Shaping a minibinder against a Streptomycetaceae monooxygenase

The starting design is an 89-residue minibinder that rests its first and third helices against an antibiotic biosynthesis monooxygenase from Streptomycetaceae. The structures and binding effects described here are all computed predictions, with no experimental measurements behind them.

Target sequence: MSVQATNTFHTKPGRAGELISTLRRVLPDTLTHGGCEEIRLWRDQDDEDRVVSITRWTTRGDYESYLTWREGTGDTAMFRELLTEDMEVRYYDEVFTAEA

Starting design: EKPLSEEDKKEFIKLSKELSDLTEKAYEEAKKGNPKEAEKFYKEALKRLIKAIESFKKKIKKGGYDKKFAELILRNLYAYKRYLKEELQ

Here is the predicted structure of the unmutated complex.
């Protein structure tokens, strides 16, 4: 069963648009990493300075391998320049789904 | 019947870096007001991706990959191709 991973970005005031633009530019290469099933980028409706990437992976290890690669590119340092705190990564199993 | 080999993983990581470098150059040139230069870098990225897609399709035909996993990878590569084509328009 796939793993859903979230990576939460808490941007400096007014910098969420810049983070989103940066992520839109760099995240598509995630598609070339094995195990990536889906990439979605979401912005909090109530906190304009909070952005989350929501990705699905065949295994947690596939996502962790991707994160190690991304860190090696220097991109995460670029993201941190826009953030007030470290990125938070969490992993979820799907426990239920209902579809329309 | 298996996920990517270590050699395949290294190849895709190399491709990812090459595409990332090219699209970053394209973004930088577009930002400078050089749309023709930006287009050149996006076209090179697209060319390398198409070559990688064709190479992987040949490897799939030789066998040894899980069919659903290979289809996932190809779907992702085609999605990235679509992204690059949209940047060129």
């Amino acid at each position: 069963m796939s793993v859903q991973a979230t990576n939460t970005f808490h941007t400096k005031p007014g910098r969420a648009g810049e983070l989103i633009s940066t992520l839109r530019r760099v995240l598509p290469d995630t598609l070339t990493h094995g195990g990536c099933e889906e990439i979605r980028l979401w912005r909090d409706q109530d906190d304009e300075d909070r952005v989350v990437s929501i990705t699905r992976w065949t295994t947690r290890g596939d996502y962790e391998s991707y994160l190690t690669w991304r860190e090696g590119t220097g991109d995460t340092a670029m993201f941190r320049e826009l953030l007030t705190e470290d990125m938070e990564v969490r992993y979820y199993d799907e426990v239920f789904t209902a579809e329309a | 019947e298996k996920p990517l080999s270590e050699e395949d993983k290294k190849e895709f990581i190399k491709l990812s870096k090459e595409l990332s470098d090219l699209t970053e150059k394209a973004y930088e040139e577009a930002k400078k007001g050089n749309p023709k230069e930006a287009e050149k870098f996006y076209k090179e990225a697209l060319k390398r991706l198409i070559k990688a897609i064709e190479s992987f399709k040949k490897k799939i035909k030789k066998g040894g990959y899980d069919k659903k996993f290979a289809e996932l990878i190809l779907r992702n590569l085609y999605a990235y191709k679509r992204y690059l084509k949209e940047e060129l328009q």

On the binder's first helix, Ile13 and Ser16 lie against target Trp69, and Ser16 hydrogen-bonds to target Thr32. Binder Glu24 and Tyr27 meet target Arg25, the glutamate through a salt bridge. On the third helix, Leu72 covers target Gly35, Cys36 and Glu37, while Arg75 and Asn76 hydrogen-bond to the backbone of target Glu37 and Cys36, respectively. Binder Tyr80 and Tyr83 sit on the target helix around Pro28.

Each candidate makes substitutions in the binder and is compared with the best design so far.

What does Tyr27Arg do on the first helix? Prediction: a loss. The tyrosine lies against target Arg25, whereas the arginine variant cannot be placed reliably. Trading a ring for a positive charge beside another positive charge is a plausible cause.

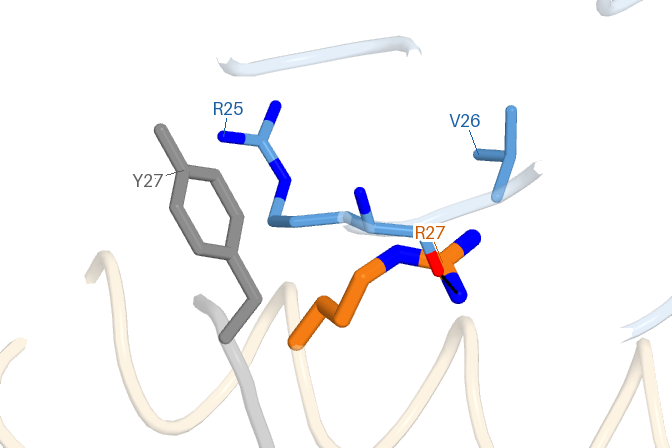
Tyr27Arg near target Arg25 and Val26, with the old side chain gray, the new one orange and target residues blue. In every panel, a dashed line is a polar contact in that particular model; some don't hold up in repeat predictions, and the text doesn't count them.

How does Ser20Pro/Asn76Leu/Tyr80Phe fare? Prediction: another loss, with no dependable binding arrangement. Originally, Ser20 grazes target Asp29, Asn76 bonds to the target backbone, and Tyr80 covers target Pro28, Asp29 and Thr32. Proline can disrupt a helix and leucine cannot make asparagine's hydrogen bond, but the effects cannot be separated.

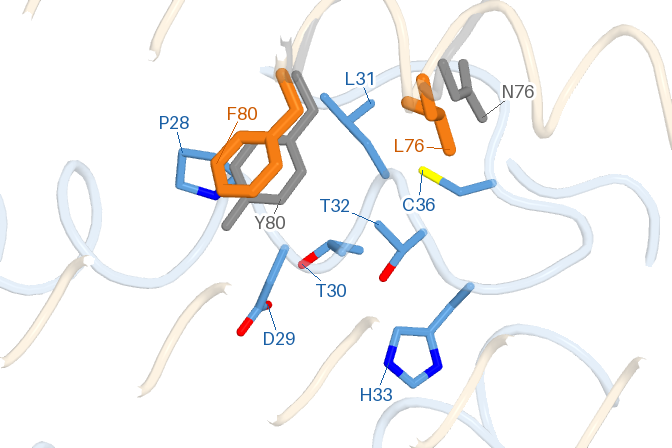
Tyr80Phe and Asn76Leu, overlaid on the earlier pose, with target Pro28 through His33 and Cys36.

Does Leu19Thr make a difference? Prediction: essentially no change, so leucine stays. A faint contact with target Thr32 becomes a faint one with Asp29, suggesting a peripheral position.

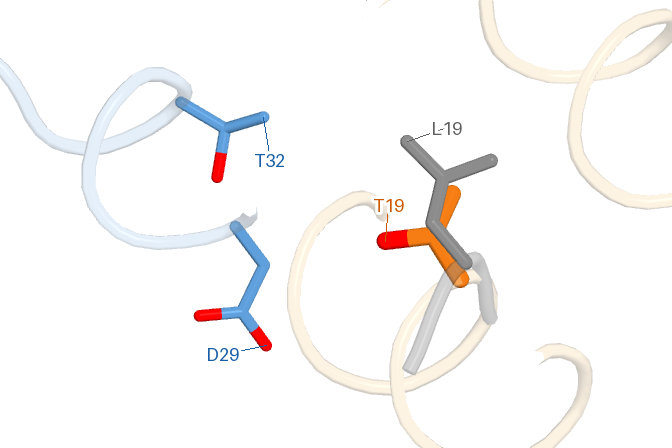
Leu19Thr beside target Asp29 and Thr32.

What about Thr23Lys, further along that helix? Prediction: a gain, and the substitution is kept. Threonine makes no lasting contact, but the longer, positive lysine forms a salt bridge with target Asp29 and a hydrogen bond to the backbone of target Arg25. Binder Ser20 and Tyr80 also gain hydrogen bonds to Asp29. Pairing that acidic side chain probably drives the improvement.

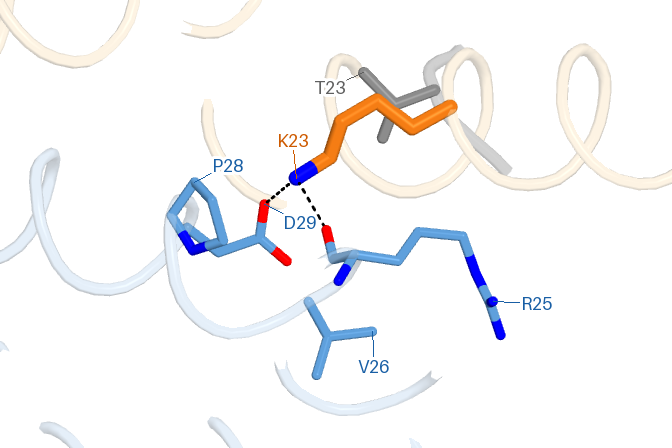
Thr23Lys with target Arg25, Val26, Pro28 and Asp29.

What happens with Phe69Tyr on the third helix? Prediction: this brings a gain and joins the design. Phenylalanine only brushes target Gly35. Tyrosine settles against target Gly34, Gly35 and Thr58, hydrogen-bonding to the Gly35 backbone and to Asp62. The added hydroxyl seems to suit a loop whose glycines leave the backbone accessible.

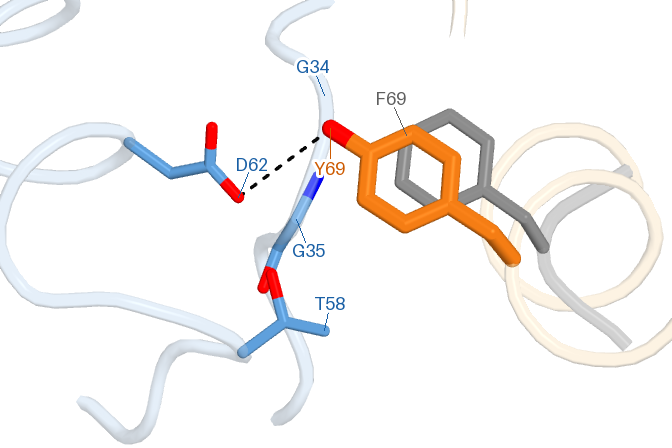
Phe69Tyr with target Gly34, Gly35, Thr58 and Asp62.

How does the design respond to Ser16Gly/Ser20Lys/Tyr27Phe? Prediction: with a gain, so all three are carried forward. Gly16 gives up serine's hydrogen bonds to target Thr32 and His33, while Phe27 keeps a ring against target Arg25. Lys20 replaces a hydrogen bond to target Asp29 with salt bridges to Asp29 and Asp75, and extends across target Trp69 and Thr73. Those bridges may outweigh the nearby like charge of target Arg70 and binder Tyr69's lost glycine contacts, though this candidate cannot assign the credit.

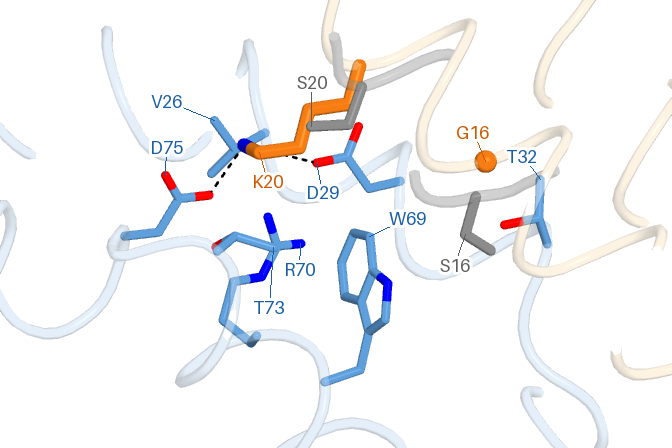
Ser20Lys and Ser16Gly with target residues including Asp29, Thr32, Trp69, Arg70 and Asp75.

Where does Phe27Leu/Arg75Ala/Tyr80Leu lead? Prediction: to a large loss, with the binder's placement uncertain. The substitutions remove the ring at target Arg25, the side chain bonding to the target's Glu37 backbone, and the ring over target Pro28, Leu31 and Thr32. Any or all could be responsible.

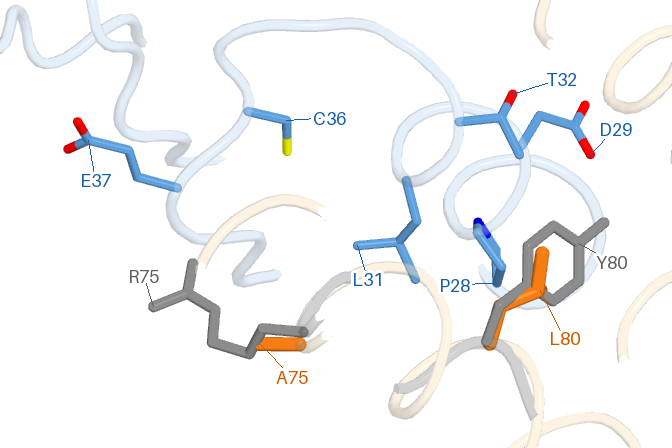
Tyr80Leu and Arg75Ala, overlaid on the earlier pose, with target Pro28, Asp29, Leu31, Thr32, Cys36 and Glu37.

What is the effect of Lys20Phe alone? Prediction: a loss. Phenylalanine still touches target Asp29, Thr73 and Asp75 and adds Val26, but the salt bridges are gone. This acidic patch appears to prefer a positive charge to hydrophobic bulk.

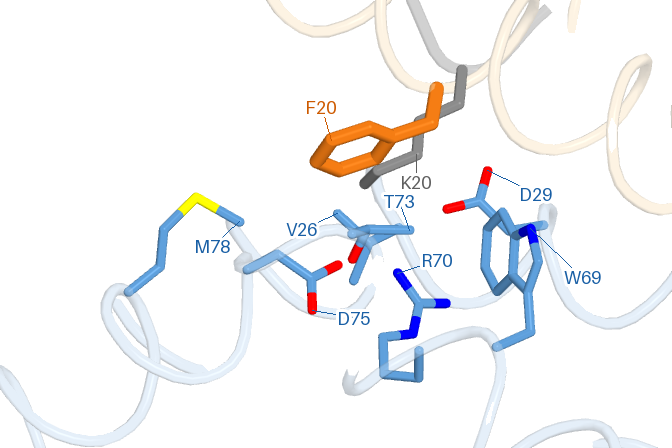
Lys20Phe with target residues including Val26, Asp29, Thr73 and Asp75.

How does Phe12Tyr compare? Prediction: it comes out as a loss. Either ring only skims target Thr32, and binder Tyr69 even recovers some loop contacts. The contacts do not explain this result.

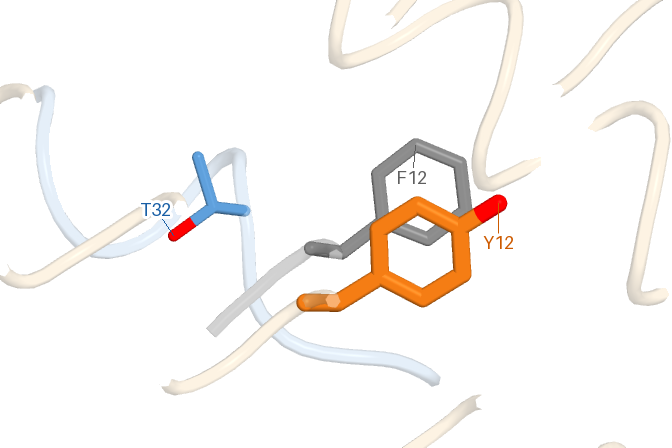
Phe12Tyr beside target Thr32.

What comes of Lys20His/Tyr80Val/Tyr83Gln? Prediction: a loss for the combination. His20 hydrogen-bonds to target Asp75 but lacks lysine's salt bridges. Val80 retains target Leu31 while losing Pro28 and Thr32, and Gln83 still meets target Pro28. Reduced charge pairing and reduced coverage may both contribute.

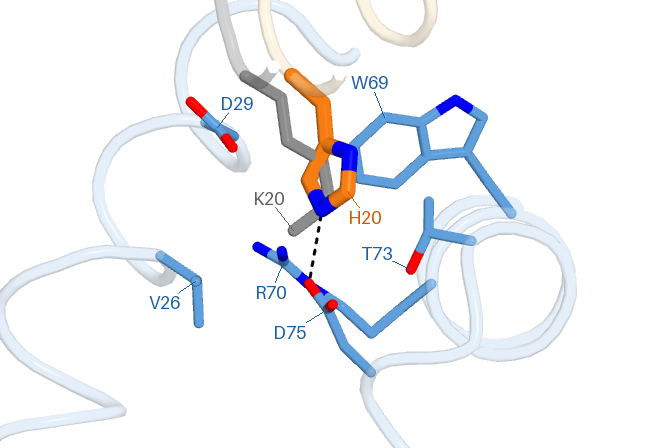
Lys20His with target Val26, Asp29, Trp69, Arg70, Thr73 and Asp75.

Does Tyr69Met alter the picture? Prediction: little difference, and tyrosine remains. In this comparison neither side chain holds a consistent contact with the target. Binder Tyr69's hold on the loop varies between designs, which may explain the tolerance.

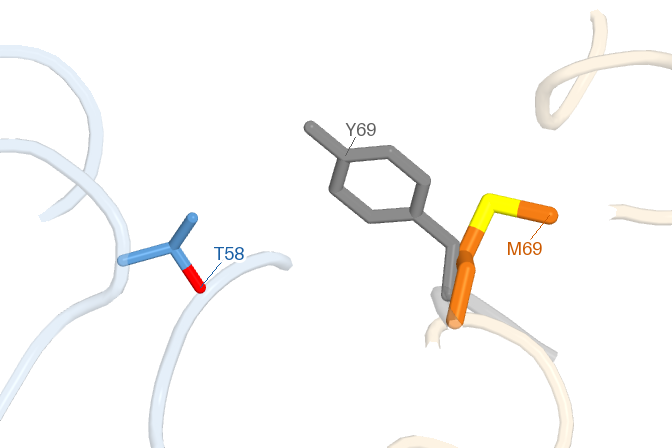
Tyr69Met near target Thr58.

What does Tyr80Trp do on the third helix? Prediction: the result is a loss. The larger ring keeps target Pro28 and Thr32 but exchanges Leu31 for Asp29. It may fit this helical surface less well, although the contact change is too modest to settle the matter.

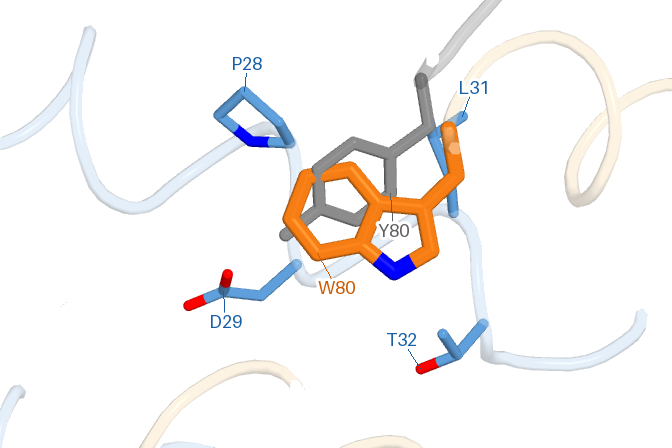
Tyr80Trp with target Pro28, Asp29, Leu31 and Thr32.

And Lys23Met? Prediction: a large loss. Methionine has similar reach but no charge, and it merely grazes target Arg25, without the backbone hydrogen bond or the salt bridge to Asp29. Binder Lys20 also slips away from target Trp69 and Thr73. Lysine's charged tip, more than its length, seems to anchor this region.

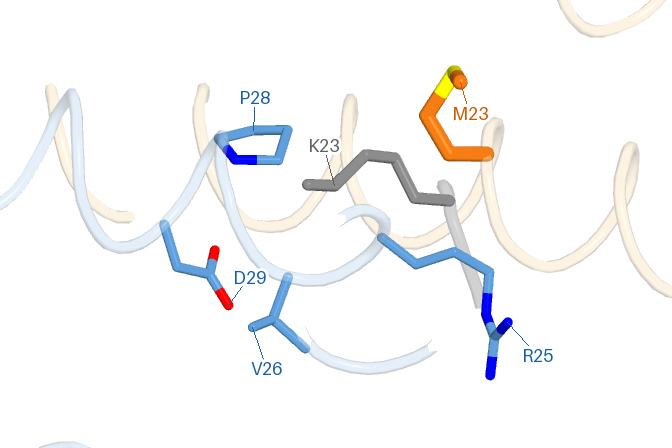
Lys23Met with target Arg25, Val26, Pro28 and Asp29.

How does Tyr83Ile fare near the binder's end? Prediction: a gain, making this the best design so far. Both side chains rest on target Pro28, and compact, nonpolar isoleucine may fit it more comfortably. Elsewhere, binder Ile13 regains target Trp69 and binder Tyr69 returns to the glycine loop, so the benefit could be indirect. Binder Lys23 loses its backbone hydrogen bond but keeps its salt bridge.

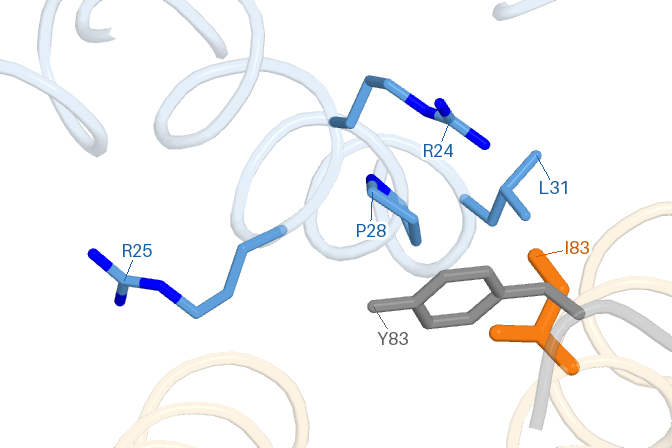
Tyr83Ile with target Arg24, Arg25, Pro28 and Leu31.

What follows from Phe12Lys/Leu15Asn/Asn76Leu? Prediction: a large loss, and no trustworthy placement. Phe12 and Leu15 only brush target Thr32, whereas Asn76 contacts target Leu31 and bonds to the Cys36 backbone. Asn76Leu has now appeared in two losses, but never alone, and making the other two positions polar could also disturb the binder's fold.

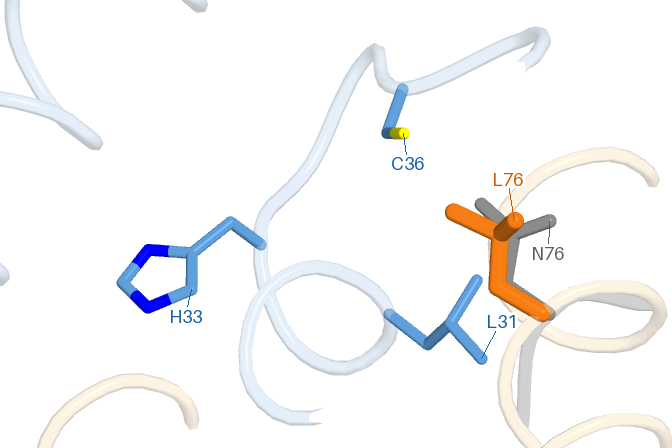
Asn76Leu, overlaid on the earlier pose, with target Leu31, His33 and Cys36.

What does Leu72Phe bring? Prediction: a loss. Phenylalanine covers target Gly35, Cys36 and Glu37 just as leucine does, but binder Tyr69 loses contacts with the glycine loop and binder Ile13 moves from target Trp69 to His33. The bulkier ring may shift how the binder sits.

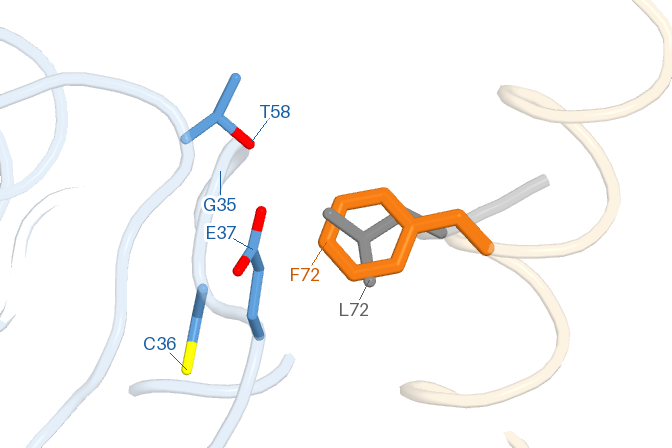
Leu72Phe with target Gly35, Cys36, Glu37 and Thr58.

The best design overall carries Ser16Gly/Ser20Lys/Thr23Lys/Tyr27Phe/Phe69Tyr/Tyr83Ile. It represents a large predicted gain over the start, and its interface is modelled with confidence.

Final design: EKPLSEEDKKEFIKLGKELKDLKEKAFEEAKKGNPKEAEKFYKEALKRLIKAIESFKKKIKKGGYDKKYAELILRNLYAYKRILKEELQ

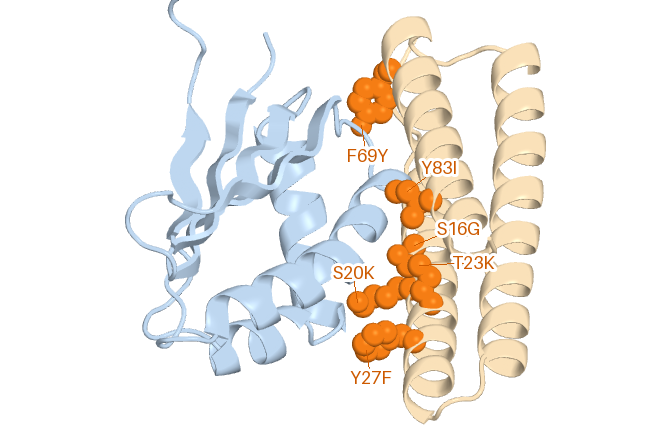
The final complex, with the target pale blue, the binder pale orange and side chains that differ from the start as orange spheres.

For this target, the predictions most clearly favor positive charge at binder positions 20 and 23, where both lysines pair with target Asp29 and Lys20 also reaches Asp75. They support an aromatic ring at 27 against target Arg25, tyrosine at 80 across target Pro28, Leu31 and Thr32, and isoleucine at 83 on Pro28. At the target's glycine loop, they favor leucine at binder position 72 and tyrosine over phenylalanine at 69, although methionine there does about as well in one setting. Binder Arg75 and Asn76 look worth keeping for their hydrogen bonds to the target backbone, but neither is tested alone. The changes to avoid, on these predictions, are neutralizing either lysine, putting arginine at 27, adding a hydroxyl to Phe12 and enlarging the side chains at 72 or 80.